Researcher: The target is an HTH HARE-type domain-containing protein from Pseudonocardiaceae, possibly just one domain of it: MAETLTAQEVAQWMANQVSEHGELYQEDALHLIEKNFGEEFTEQKDNGSWGIASAVLKAFTSLTTETVVWVKGERYWRPREDGDAPGRSQDA

The starting nanobody, numbered sequentially rather than by an antibody scheme, is: QVQLVESGGGSVQAGGSLRLSCAASGYTSGLIAMGWFRQAPGKEREGVAALITFGGRTYYADSVKGRFTVSLDNAKNTVYLQMNSLKPEDTALYYCAAAVALRGLSPLEASDFYWGQGTQVTVSA

Folding the sequences together gives this model.
């Protein structure tokens, strides 16, 4: 049986989207991940909404610790900028 | 939309080597996998070797592991298949394939491929 993609590989795709396009909205990423890679990389969250699988998000955060920030009010990722506060989350 | 052009096929004796090339052109920005399939006379088309375009992980059929190497030149959107230690059972029409979606399938088993026209590889005993 041929192997399917891993969460790490989908996380690498997310990183490439941020670097290539300068931004990646969470809703767009969820849609594209389901479409391009399959439902196994999505999951229903505790609040009942659908989201990106936790394994993918963990891998993405680990891969991009120094290079990508989350803009929590707007719910998207972008490259880290010199003026950003320490840490992953930035205020809009 | 996507055009795939293979080259490098031919005839060799068993134990020999060949290198196939496949250049992708057209709307290539959405490609997430590229690779090679083959079809021998009387058999179904099968995945041989493939890779994902955004991380470089490679996938091989068990029958070619250790003998074939797939690689990608990202700047040219060109995928290669280096075939070493060729055997008569490798004789087949080799197709380049590219995918914009895997839908939970392996790159060796994905269903939504663009296909090249194929290049013949013939390995004589």
């Amino acid at each position: 049986m041929a192997e399917t993609l891993t969460a790490q590989e989908v996380a690498q795709w997310m990183a490439n989207q941020v670097s290539e396009h300068g931004e990646l909205y969470q809703e767009d990423a969820l849609h594209l991940i389901e479409k391009n890679f399959g439902e196994e990389f999505t999951e229903q969250k505790d609040n009942g909404s659908w989201g990106i699988a936790s394994a993918v998000l963990k891998a993405f955060t680990s891969l991009t610790t120094e290079t990508v920030v989350w803009v929590k009010g707007e719910r998207y990722w972008r490259p880290r900028e010199d003026g950003d506060a320490p840490g992953r989350s930035q205020d809009a | 939309q996507v055009q795939l052009v293979e080259s490098g096929g031919g005839s060799v004796q068993a134990g020999g080597s060949l290198r196939l090339s496949c250049a992708a052109s057209g709307y290539t920005s959405g490609l997430i996998a590229m690779g090679w399939f083959r079809q021998a006379p009387g058999k179904e088309r099968e995945g041989v070797a493939a890779l994902i375009t955004f991380g470089g992980r490679t996938y091989y059929a068990d029958s070619v592991k250790g003998r074939f190497t797939v690689s990608l030149d990202n700047a040219k959107n060109t995928v290669y298949l280096q075939m070493n230690s060729l055997k008569p059972e490798d004789t087949a029409l080799y197709y380049c394939a590219a995918a914009v979606a895997l839908r939970g399938l392996s790159p060796l088993e994905a269903s939504d491929f663009y296909w090249g026209q194929g290049t013949q590889v013939t390995v004589s005993a």

Modeller: Every structure and every effect on binding here is computed, not measured.

Researcher: The first round changes the binder's R103 in CDR3, which makes a backbone-to-backbone hydrogen bond with target N36. Would R103L be a stronger or weaker predicted candidate?

Modeller: Weaker, it seems, so the starting design remains our template. The variant has no reliable pose. Leucine could make the same backbone bond, so that contact doesn't explain the loss.

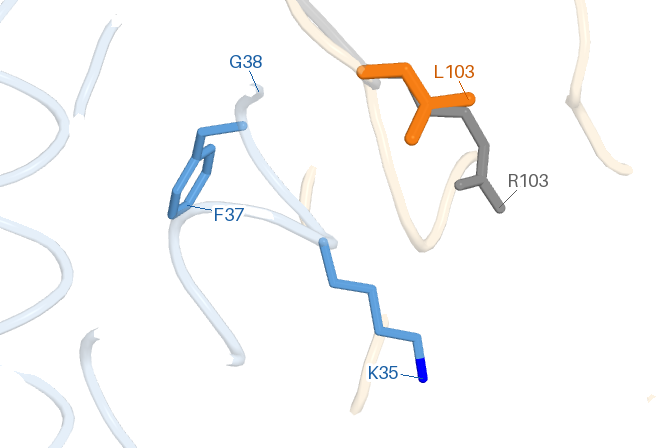
R103L near target K35, F37 and G38, with the old side chain gray, the new one orange and target residues blue. Each close-up shows one of several predicted models, with close polar atoms joined by dashes; some don't hold up in repeat predictions, and the text doesn't count them.

Researcher: L105 in CDR3 only grazes target T4. Does L105K improve or worsen predicted binding?

Modeller: Neither; it looks neutral and isn't kept. Lysine also just grazes T4, probably too lightly for its charge to matter.

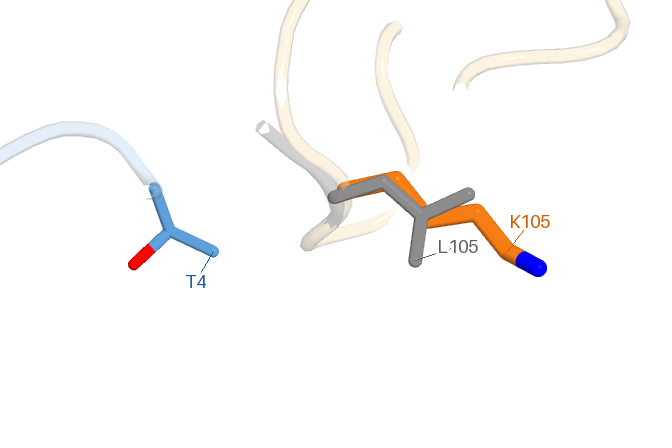
L105K beside target T4.

Researcher: A99 in CDR3 has no lasting target contact. Would A99P likely compromise the binder's hold?

Modeller: Unlikely; the predicted hold tightens greatly, and this becomes the template. Proline makes no steady contact either, but its neighbours shift. Binder F54 gains packing on target L5, while R57 and R103 hydrogen-bond to the backbones of target T4 and K35, respectively. Binder R57 stops packing on target E9, Y59 loses its bond to E9, and G104 loses its backbone bond to target F37. Proline restricts the backbone, so it may set CDR3 in a favourable shape.

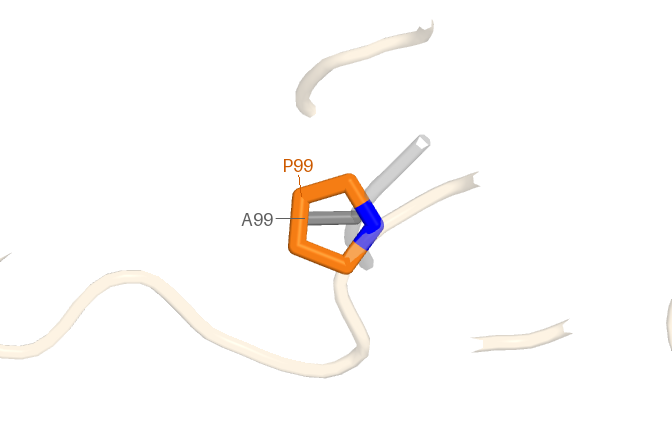
A99P, with no target residue close enough to draw.

Researcher: G55 in CDR2 brushes target Q12. How does G55N affect the computed favourability of binding?

Modeller: It goes down, so glycine stays. Asparagine hydrogen-bonds to target E9, and binder G104 regains its bond to target F37, but binder F54 comes off target L5. The added bulk may cost more in nonpolar packing than those bonds repay.

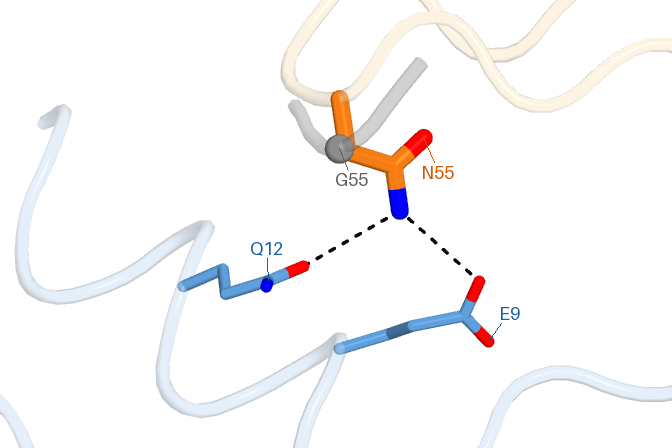
G55N near target E9 and Q12.

Researcher: R57 in CDR2 forms a salt bridge with target E9 and hydrogen-bonds to the target's T4 backbone. Does R57I bring stronger predicted binding than the template's?

Modeller: No, predicted binding weakens sharply, with no dependable pose, and the change is dropped. Isoleucine's side chain offers neither charge nor hydrogen bonds, which probably leaves this acidic patch without a partner.

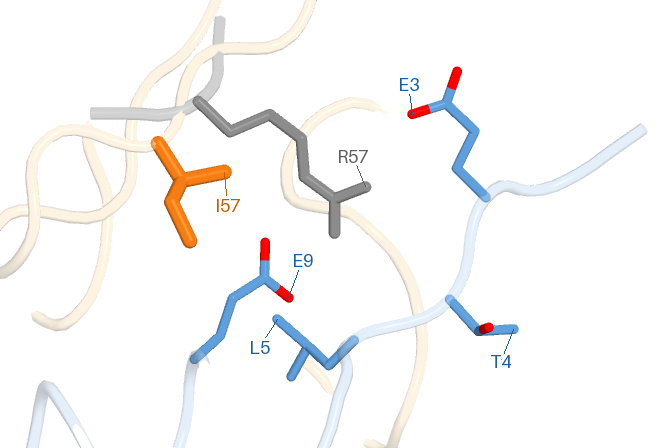
R57I among target E3, T4, L5 and E9.

Researcher: In the current template, binder R103 forms a salt bridge with target E34, packs against K35 and bonds to its backbone. Would R103L now be a stronger or weaker candidate?

Modeller: Neither; the prediction is about equivalent, and arginine stays. Leucine only skims the target from E34 to G38. The salt bridge appears dispensable here, and the earlier loss from this change seems to depend on the template.

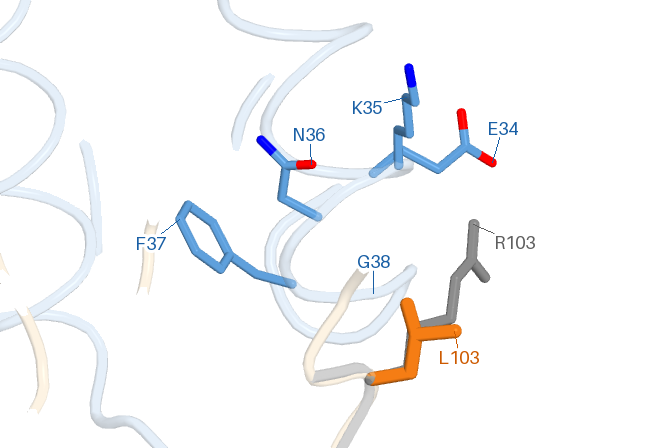
R103L along target E34 to G38.

Researcher: S106 in CDR3 lightly touches target E3. Does S106T improve or worsen predicted binding?

Modeller: It improves it, and threonine joins the template. It packs against target E3, though binder R103 stops packing on target K35. Threonine keeps the hydroxyl and adds a methyl group, which may fit the target's N-terminal loop better or steady CDR3.

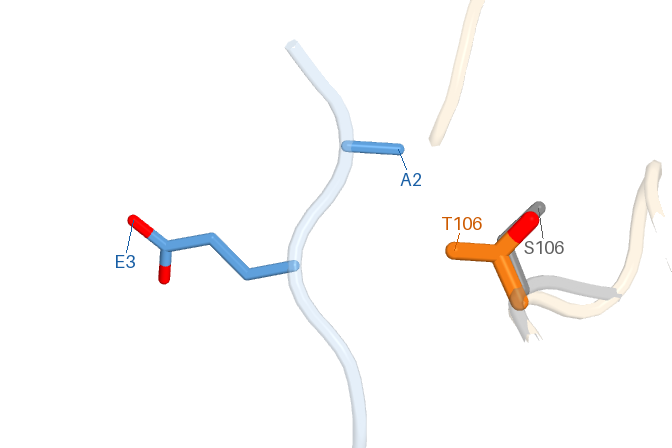
S106T beside target A2 and E3.

Researcher: This round combines G55S and L105K. Binder G55 now has no steady contact, and L105 still grazes target T4. Would the pair likely compromise the hold?

Modeller: Unlikely; the hold is predicted to tighten, and both enter the template. Binder S55 packs against target E9 and hydrogen-bonds to it, while K105 only grazes T4. Binder R57 adds a bond to the target's E3 backbone, and R103 loses its backbone bond to target N36. Serine may be small enough to reach E9 without crowding F54. L105K was neutral earlier, but serine is never tried alone, so the credit belongs to the pair.

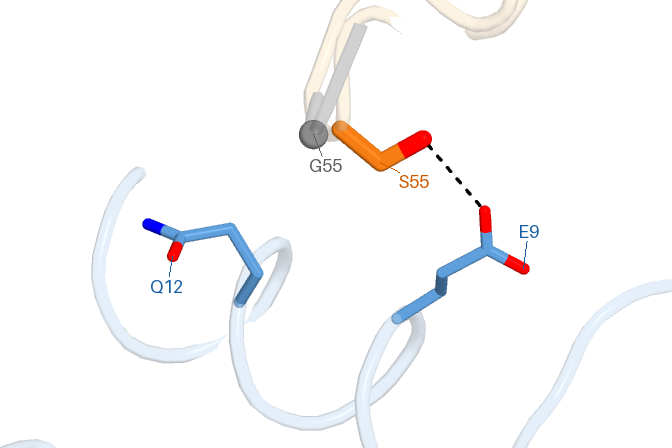
G55S near target E9 and Q12.

Researcher: Binder R57 now packs against target E3, bonds to the E3 and T4 backbones and forms its salt bridge with E9. How does R57K affect computed favourability?

Modeller: It drops steeply, so arginine stays. Lysine keeps the E3 packing and the T4 bond, and binder R103 recovers its bond to target N36. But the salt bridge moves from E9 to E3, and the E3 backbone bond disappears. Charge alone seems insufficient: arginine's broad guanidinium group can engage several partners at once, as neither lysine nor isoleucine can.

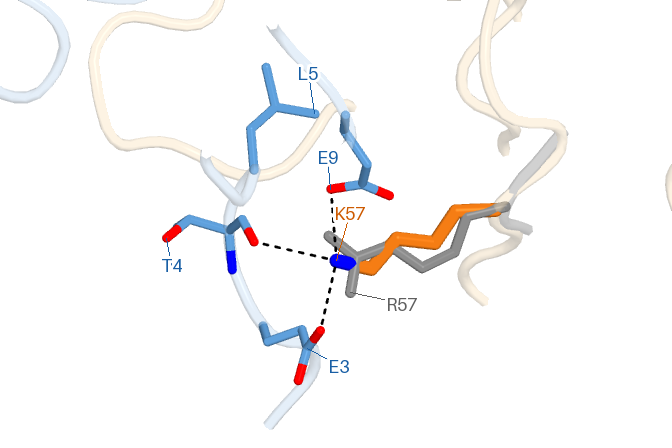
R57K among target E3, T4, L5 and E9.

Researcher: Binder S55 rests against target E9 and hydrogen-bonds to it. Does S55R bring stronger predicted binding?

Modeller: No, it is predicted to be much weaker, with no trustworthy pose, so serine stays. Arginine might seem a natural partner for glutamate, but together with the asparagine result, this suggests there is room only for a small residue.

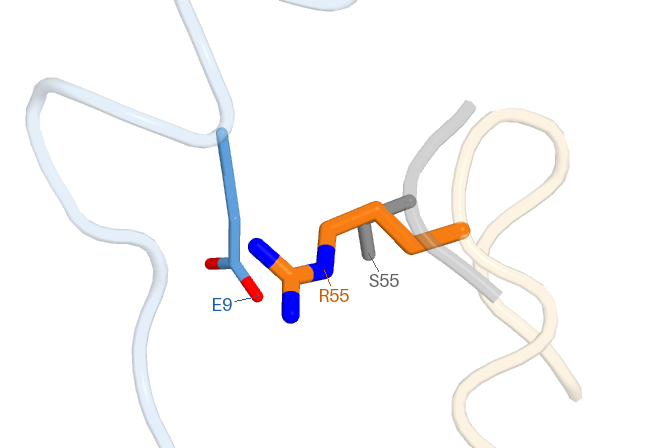
S55R beside target E9.

Researcher: S29 in CDR1 makes glancing contact with target Q17. Would S29E be a stronger or weaker candidate?

Modeller: Neither; it is predicted to be equivalent and isn't kept. Glutamate only brushes target Q17 and L32, as would fit a position on the rim of the interface.

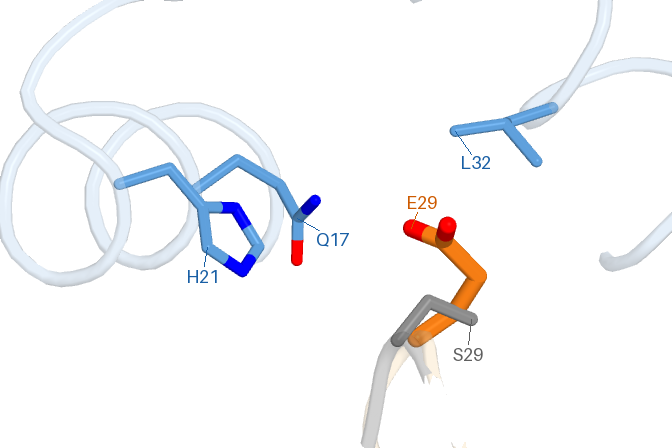
S29E near target Q17, H21 and L32.

Researcher: From that same serine near target Q17, does S29D improve or worsen predicted binding?

Modeller: It looks neutral, so the template stands. Aspartate packs against target L32 and forms a salt bridge with K35. An exposed ion pair may gain little over leaving both charges in water.

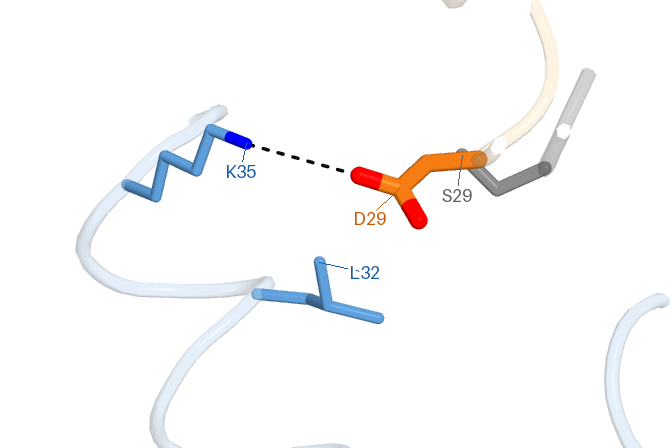
S29D beside target L32 and K35.

Researcher: E109 in CDR3 has no persistent target contact in this template. Would E109D likely compromise the hold?

Modeller: Unlikely; the predicted hold stays about the same, and glutamate remains. Aspartate has no steady contact either, and it preserves the negative charge.

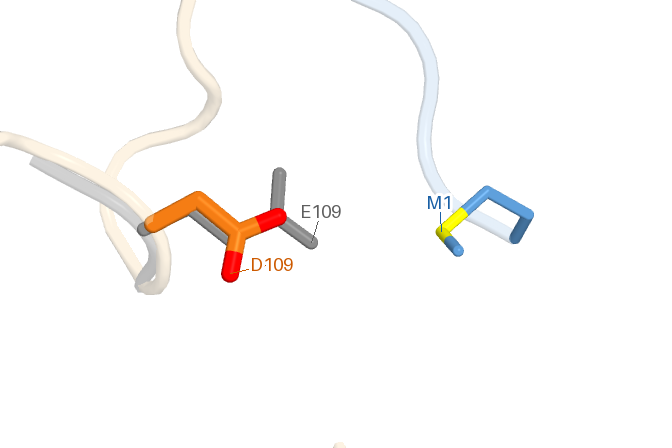
E109D near target M1.

Researcher: How is computed favourability affected if that same non-contacting glutamate takes the change E109I?

Modeller: It falls a long way, and the change is discarded. Isoleucine makes no steady contact, so contacts don't explain this. Since aspartate is tolerated, the loop may need an acidic or polar residue here to keep its shape.

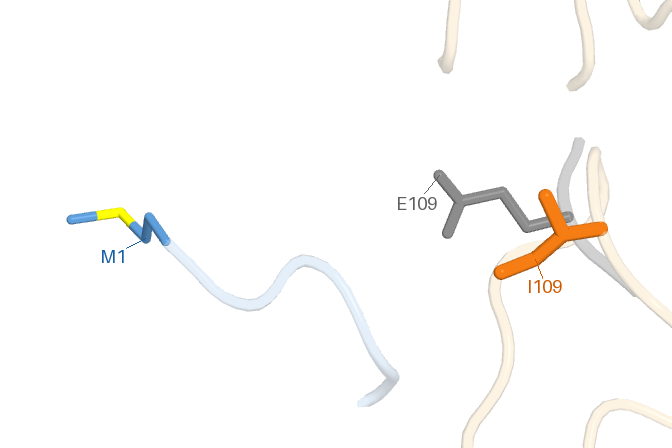
E109I near target M1.

Researcher: Back at binder S29, which brushes target Q17, does S29T bring stronger predicted binding?

Modeller: No; it roughly matches the template and isn't adopted. Threonine has no lasting contact, again suggesting that this position contributes little.

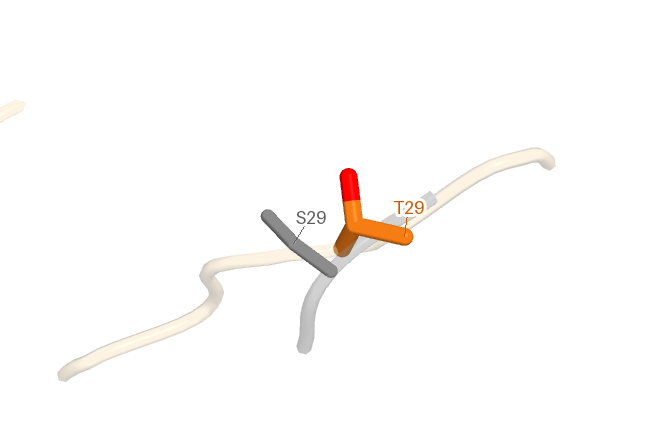
S29T, with no target residue close enough to draw.

Researcher: F54 in CDR2 packs against target L5, E9, W13 and F37. Would F54L be a stronger or weaker candidate?

Modeller: Far weaker in the prediction, with no reliable pose, so phenylalanine stays. Leucine is hydrophobic too, but it is smaller and lacks the flat ring that probably fills the space beside the target's aromatic W13 and F37.

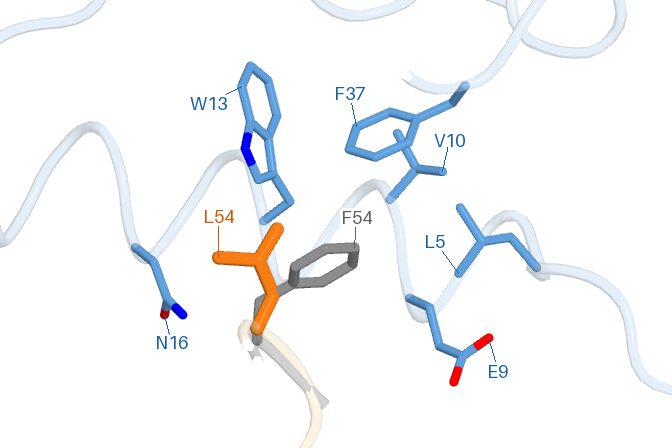
F54L laid onto the earlier design's pose, among target L5, E9, V10, W13, N16 and F37.

Researcher: V100 in CDR3 just reaches target N36. Does V100T improve or worsen predicted binding?

Modeller: Neither, and valine stays. Threonine has nearly the same shape and the same faint contact, and its hydroxyl apparently finds no partner on the target.

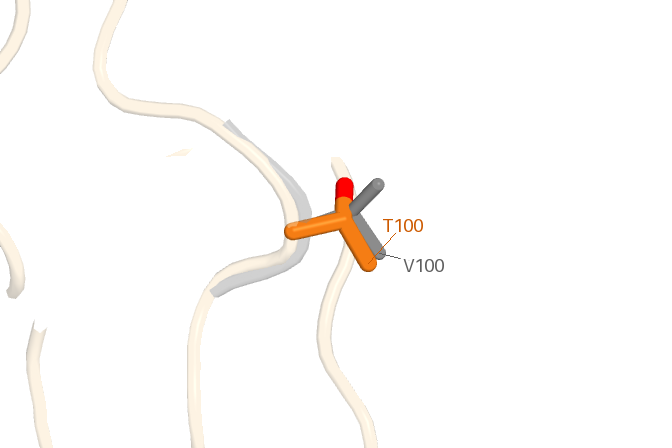
V100T, with no target residue close enough to draw.

Researcher: Binder T106 now only skims target E3 and T4. Would reverting it with T106S likely compromise the hold?

Modeller: Yes, the predicted hold loosens, so threonine stays. Serine packs against target A2, and binder R57 loses its bond to the target's E3 backbone. Threonine is thus favoured in both directions, perhaps because its branched side chain helps align the binder with that loop.

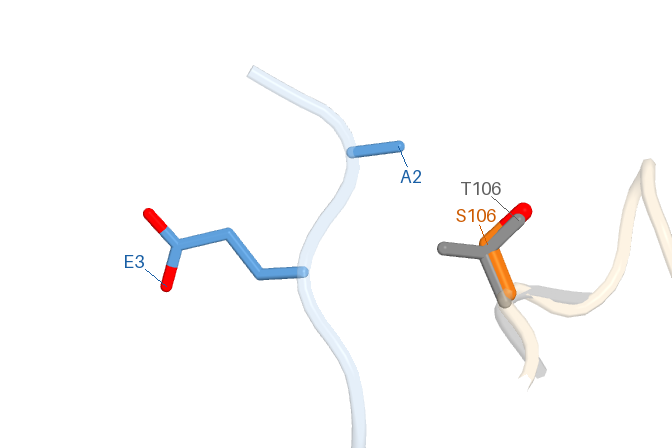
T106S beside target A2 and E3.

Researcher: Which design is best overall?

Modeller: The template carrying G55S, A99P, L105K and S106T. It has a confidently modelled interface and is predicted to bind far better than the start: QVQLVESGGGSVQAGGSLRLSCAASGYTSGLIAMGWFRQAPGKEREGVAALITFSGRTYYADSVKGRFTVSLDNAKNTVYLQMNSLKPEDTALYYCAAPVALRGKTPLEASDFYWGQGTQVTVSA

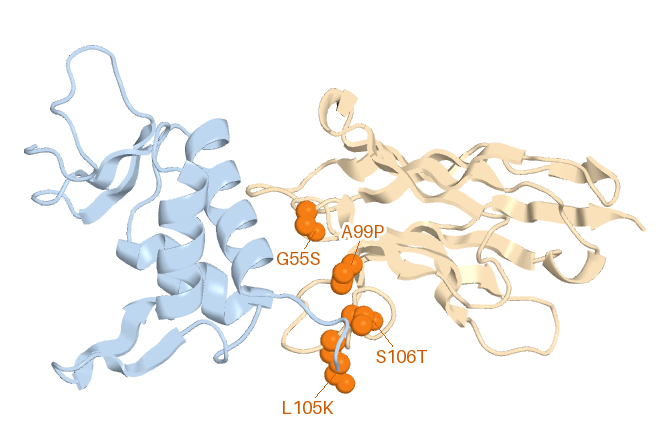
The final complex, with the target pale blue, the binder pale orange and side chains that differ from the start as orange spheres.

Researcher: What does this target want from a binder?

Modeller: The predictions favour an aromatic ring at binder position 54, against target L5, E9, W13 and F37, and arginine at 57, linking target E9 to the E3 and T4 backbones. At 55 they favour a small residue, with serine, kept alongside K105, bonding to E9. In CDR3 they favour proline at 99 and threonine at 106, probably in part for loop shape, and an acidic residue at 109.

Binder I32 and A101 also pack against target N36, I52 and L102 pack against target L5, and Y59 bonds to the target's E3 backbone, though none of these is varied. Positions 29, 100 and 105 tolerate the changes tried, while 103 depends on the template.

The predictions argue against leucine at 54, larger side chains at 55, lysine or isoleucine at 57, and isoleucine at 109. They also caution against assuming that a new hydrogen bond or salt bridge is a gain in itself.